The target is a threonine transporter from Pseudomonadota, or possibly one domain of it. Its sequence is MIDESTPVFNGSVEIGLRSLLLLEAFYPEKLDLNAISLLDYFVVHTADIGGPDSLHPAISARVGEYRVRRTLIQDALHMLRRISLIEIVEADDGIRFVSGDDAPAFVKLLSSDYNRDLSTRATWLADRVREDGTHFFTYMRQLLDRWSLEFQTEEGLTNG

The binder is a nanobody, numbered sequentially along its chain rather than by an antibody scheme. It starts as DVQLVESGGGLVQPGGSLRLSCAASGFTIGTIFSGWFRQAPGKEREFIGAIIRNHDFTFYAVSEWGRFTISRDNSKNTLYLQMNSLRPEDTAVYYCAAARPSSRGSRELLIYWGQGTLVTVSS

The site is largely helical. Target Leu17, Met79, Ile83, Ala105, Phe106, Leu109 and Leu110 offer hydrophobic surface, while Glu24, Asp101 and Asp102 supply negative charge. Every structure here, and every gain, loss or tie, is computed rather than measured.

How do the swaps N54Q in CDR2 and P101Y in CDR3 affect complex formation?

Prediction: Complex formation is expected to be disfavoured. Binder Asn54 has no lasting contact, and Pro101 only grazes target Asp101 and Asp102. The mutant cannot be placed reliably. Tyrosine may crowd that acidic loop, but either swap could be responsible.

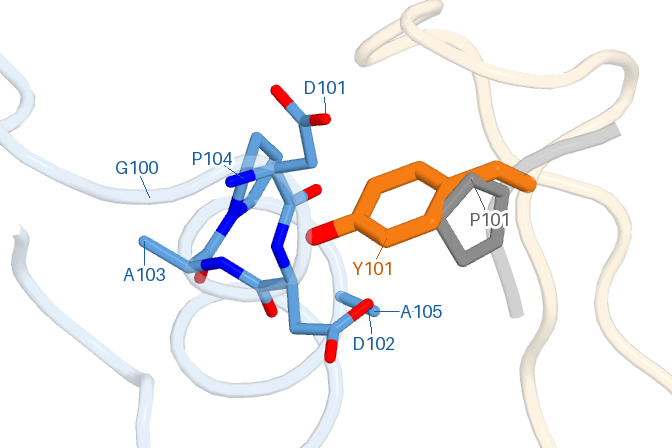
P101Y is overlaid on the earlier pose near target Asp101 and Asp102, with the old side chain gray, the new one orange and target residues blue. These views use one predicted model apiece and draw its polar contacts as dashes; the discussion ignores those that don't recur across predictions.

How does R53K in CDR2 compare with the running best?

Prediction: It probably matches it, so the starting design stays. Lysine keeps the salt bridge that arginine makes with target Asp102, suggesting that either positive group serves.

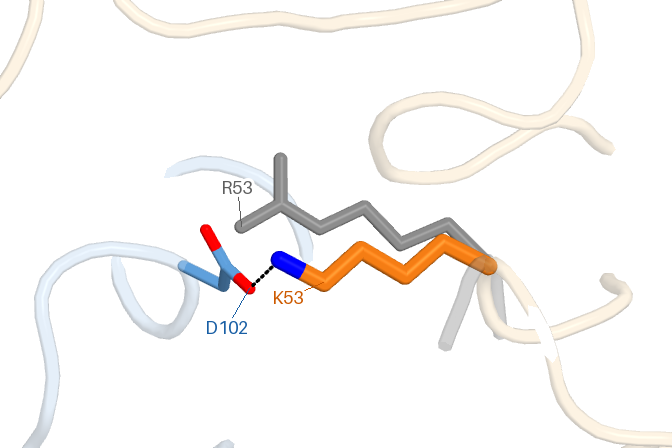
R53K is shown with target Asp102.

After A99Y and R107Y in CDR3, does the binder attach better?

Prediction: No, it is expected to attach less well. Binder Ala99 rests against target Ala105 and Leu109. Binder Arg107 forms a salt bridge with target Glu24, lies against Tyr27 and Pro104, and hydrogen-bonds to Ser99 and the Gly100 backbone. No dependable pose emerges for the mutant, and both crowding and lost charge are plausible causes.

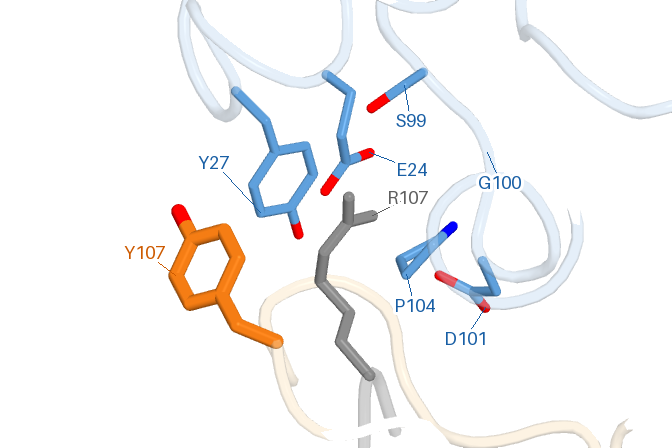
R107Y is overlaid on the earlier pose among target Glu24, Tyr27, Ser99, Gly100 and Pro104.

What do F33K in CDR1 and P101R in CDR3 do to affinity?

Prediction: Computed affinity decreases. Binder Phe33 nestles among target Leu85, Asp102, Ala105 and Phe106, while Pro101 skirts the acidic loop. Putting lysine in those mostly nonpolar surroundings may be costly, but the swaps are not separated and the new pose is uncertain.

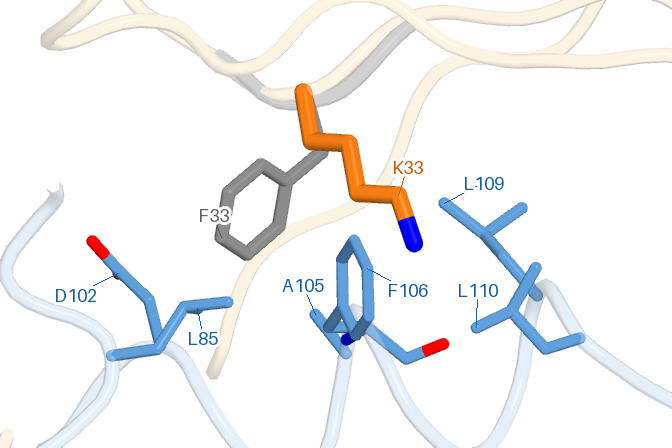
F33K is overlaid on the earlier pose near target Leu85, Asp102, Ala105 and Phe106.

What does A99G in CDR3 mean for complex formation?

Prediction: It is expected to leave complex formation unaffected, and is not kept. Glycine gives up alanine's contacts with target Ala105 and Leu109, so that methyl group apparently contributes little.

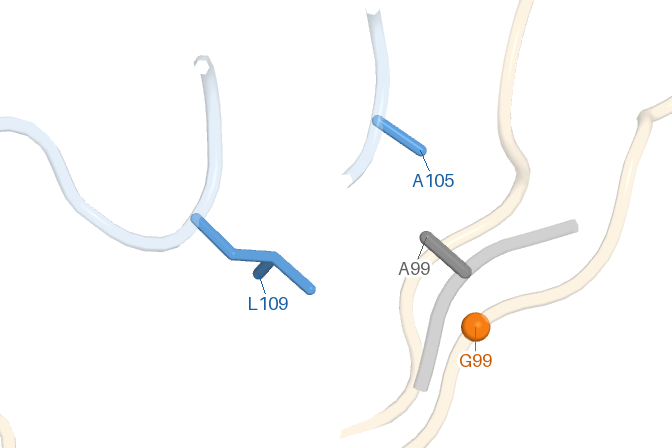
A99G is shown with target Ala105 and Leu109.

How does F33H in CDR1 fare against the running best?

Prediction: It probably outperforms it, and becomes the running best. Histidine leaves target Leu85, stays against Asp102, Ala105 and Phe106, and adds a hydrogen bond to the Asp102 backbone. A smaller, polar ring may suit this boundary between acidic loop and hydrophobic helix. Elsewhere, binder Ala50 meets target Phe106 and binder Arg53 settles against Asp102, while binder Arg107 loses its bond to target Gly100.

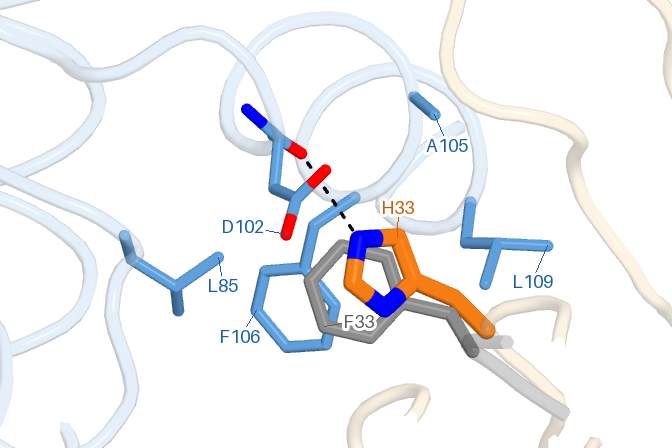
F33H is shown with target Leu85, Asp102, Ala105 and Phe106.

Does R53P in CDR2 make the binder attach better?

Prediction: No, modelled attachment is weaker. Binder Arg53 leans on target Asp102 and pairs with its charge, whereas the mutant finds no convincing pose. Proline cannot make that salt bridge and may also distort the loop.

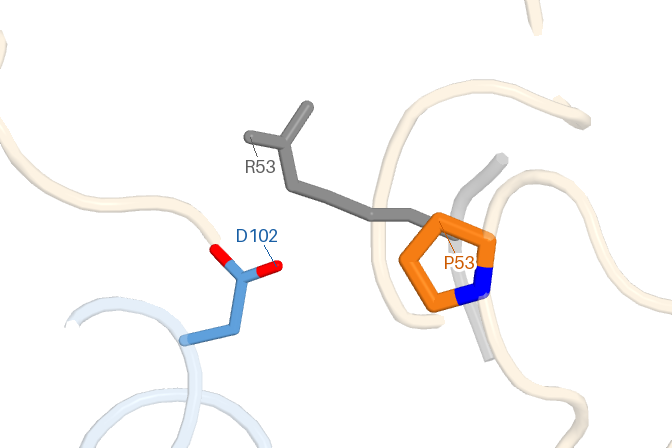
R53P is shown with target Asp102.

What is the effect of S102N in CDR3 on affinity?

Prediction: No discernible effect is computed, and the swap is set aside. Neither serine nor asparagine holds a contact with the target. Binder His55 gains a hydrogen bond to the backbone of target Ile83, without evident benefit.

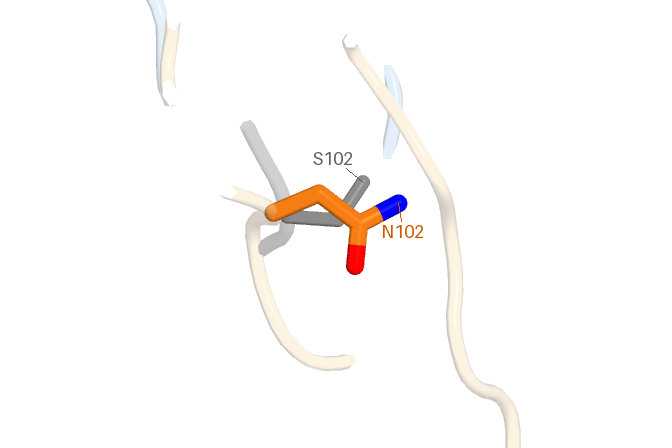
S102N is shown with no target residue near enough to draw.

With binder His33 now in place, how does R53K affect complex formation?

Prediction: Complex formation is expected to be unaffected, so arginine stays. Lysine preserves both the close contact and the salt bridge with target Asp102, again suggesting that charge is what matters. Binder Val62 picks up target Glu14, while binder His55 loses a hydrogen bond to target Ser84.

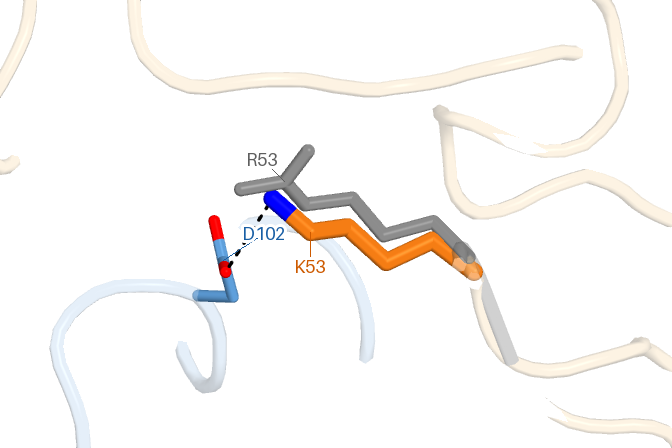
R53K is shown beside target Asp102.

How does H33Y in CDR1 compare with the running best?

Prediction: It probably underperforms it by a wide margin. Histidine touches target Ala105 and Phe106 and bonds to the Asp102 backbone, but the tyrosine mutant has no trustworthy placement. Since phenylalanine is tolerated here, the extra hydroxyl may overfill the space.

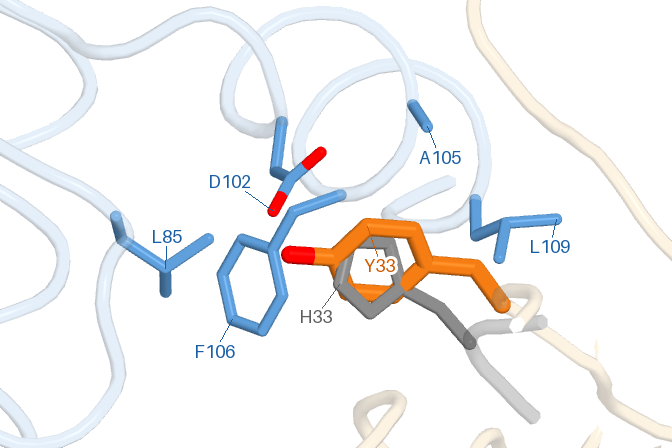
H33Y is shown with target Leu85, Asp102, Ala105 and Phe106.

After A99V and P101V in CDR3, does the binder attach better?

Prediction: Yes, it is expected to attach better, and both swaps carry forward. Binder Val99 keeps target Ala105 and Leu109 and also reaches Lys108, while Val101, like proline, only brushes the surface. The pose shifts: binder Phe47 gains target Leu109 and binder Arg107 regains its Gly100 bond, but binder His33 and His55 lose their hydrogen bonds. Fuller hydrophobic packing may explain the gain, though neither swap can be credited alone.

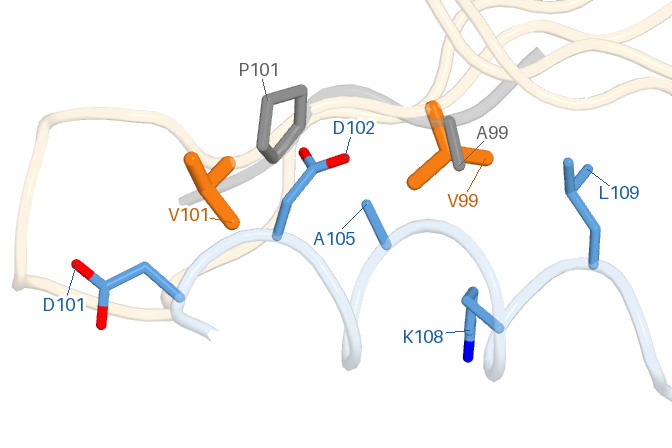
A99V and P101V are shown with target Asp101, Asp102, Ala105, Lys108 and Leu109.

What do A50D in CDR2 and A97G in CDR3 do to affinity?

Prediction: Computed affinity falls sharply. Binder Asp50, like the alanine it replaces, lies against target Phe106 and Leu109, while position 97 loses a faint touch on that leucine. Burying a carboxylate against nonpolar side chains is the likelier cause, though glycine might also loosen the base of CDR3.

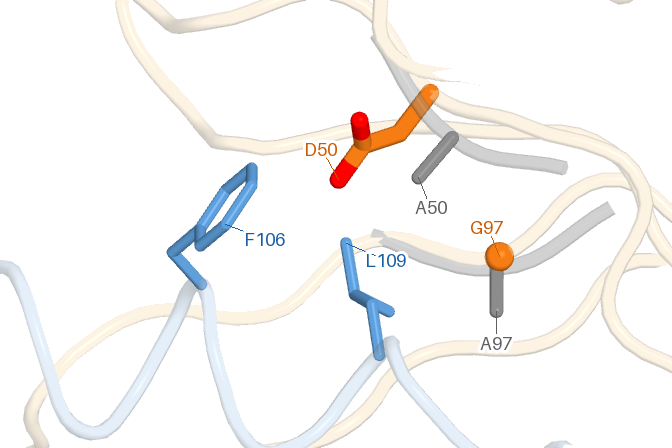
A50D and A97G are shown with target Phe106 and Leu109.

How does I52V in CDR2 affect complex formation?

Prediction: Complex formation is expected to be favoured, and this mutant becomes the running best. Both side chains touch target Ile83 and Phe106, so the contacts do not explain the gain. The smaller valine may simply fit more easily.

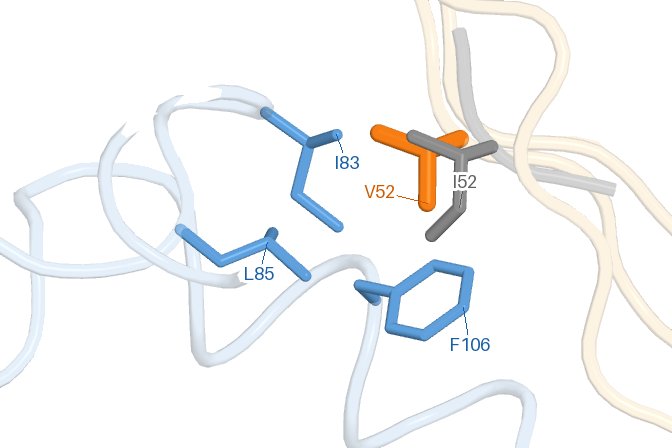
I52V is shown with target Ile83, Leu85 and Phe106.

How does R107H in CDR3 fare against the running best?

Prediction: It probably underperforms it. Arginine engages target Glu24, Tyr27, Pro104 and the Gly100 backbone, while the shorter, mostly neutral histidine holds none of them. In the shifted pose, binder Arg104 takes over the Glu24 salt bridge and binder His33 and His55 gain hydrogen bonds to the target backbone, apparently without making up the loss.

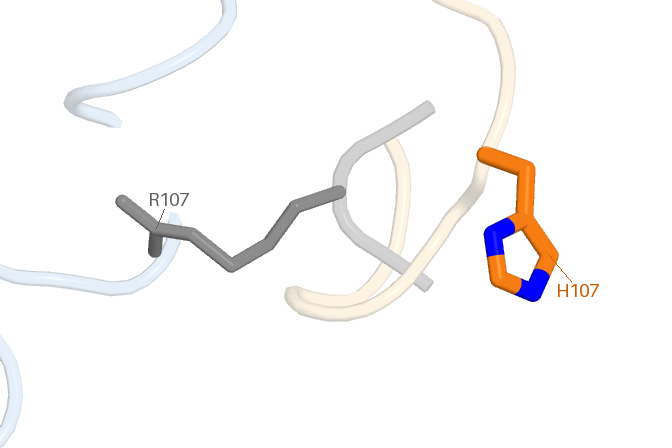
R107H is shown with the old binder overlaid on the new pose and no target residue near enough to draw.

With V52I in CDR2 and L109S in CDR3, does the binder attach better?

Prediction: No, it is modelled to attach less well. Binder Leu109 spans target Pro104, Ala105 and Lys108, whereas serine reaches only Ala105. Binder Ile52 keeps target Phe106 but loses Ile83, and binder Arg107 gains a salt bridge to target Asp101. Losing leucine's bulk may hurt, but V52I also undoes an earlier gain, so the blame cannot be apportioned.

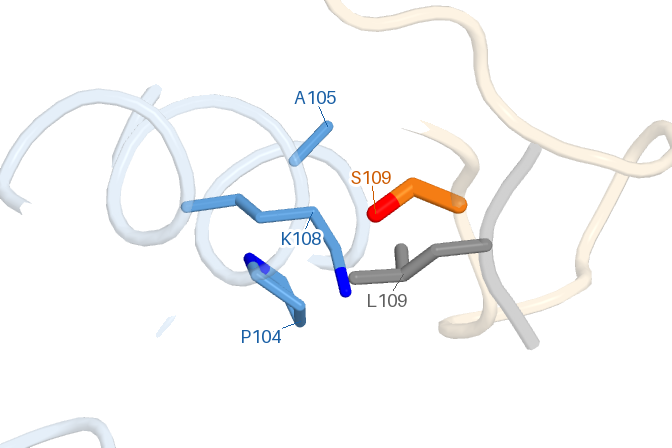
L109S is shown with target Pro104, Ala105 and Lys108.

What is the effect of I51T and V52T in CDR2 on affinity?

Prediction: No discernible change is computed, and neither swap is kept. Binder position 51 skims target Phe106 either way, while Thr52 keeps Phe106 and loses Ile83. As the pose shifts, binder Asp56 replaces His55 against target Ile83, and binder Phe57 reaches Phe106. Threonine's valine-like shape may explain the tolerance.

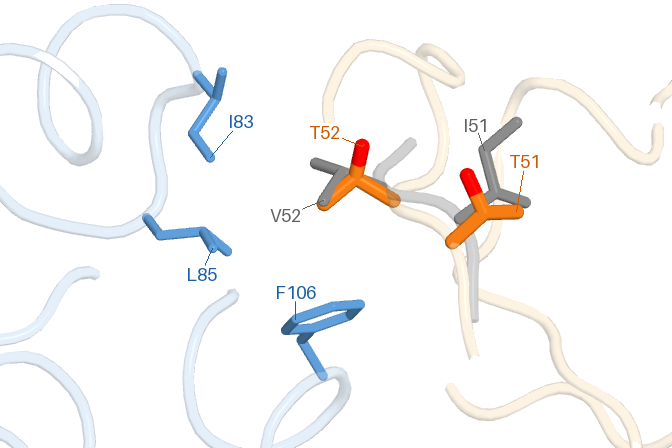
I51T and V52T are shown with target Ile83, Leu85 and Phe106.

The best design overall carries F33H, I52V, A99V and P101V. It is predicted to bind far better than the start, with moderate confidence in its modelled interface. Its sequence is DVQLVESGGGLVQPGGSLRLSCAASGFTIGTIHSGWFRQAPGKEREFIGAIVRNHDFTFYAVSEWGRFTISRDNSKNTLYLQMNSLRPEDTAVYYCAAVRVSSRGSRELLIYWGQGTLVTVSS

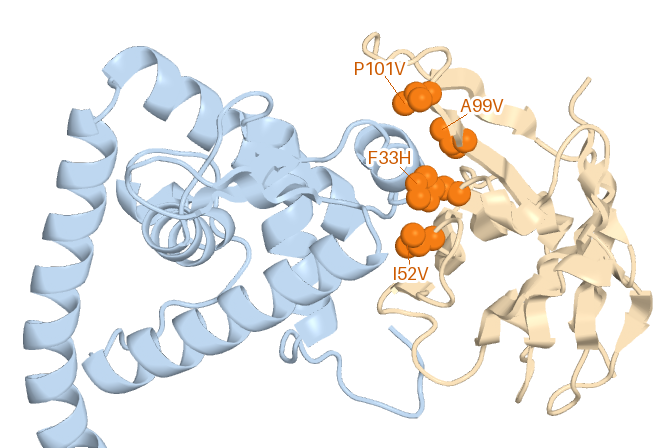
The whole final complex is shown with the target pale blue, the binder pale orange and side chains that differ from the start as orange spheres.

The predictions favour a binder that covers target Ile83, Ala105, Phe106 and Leu109 with compact side chains: histidine at 33, alanine at 50, valine at 52, and valine at 99, introduced together with Val101. Binder Phe37, Phe47, Phe57 and Phe59 extend the hydrophobic contact, though no swap tests them, and binder Leu109 lies along the target helix from Pro104 to Lys108. Toward the target's acids, they favour arginine or lysine at 53 for Asp102 and the long reach of arginine at 107 for Glu24.

They disfavour tyrosine at binder position 33, proline at 53 and histidine at 107. Less certainly, because the evidence comes from paired swaps, they also argue against charge at 33 or 50, large side chains at 99 or 101, and a small polar residue at 109.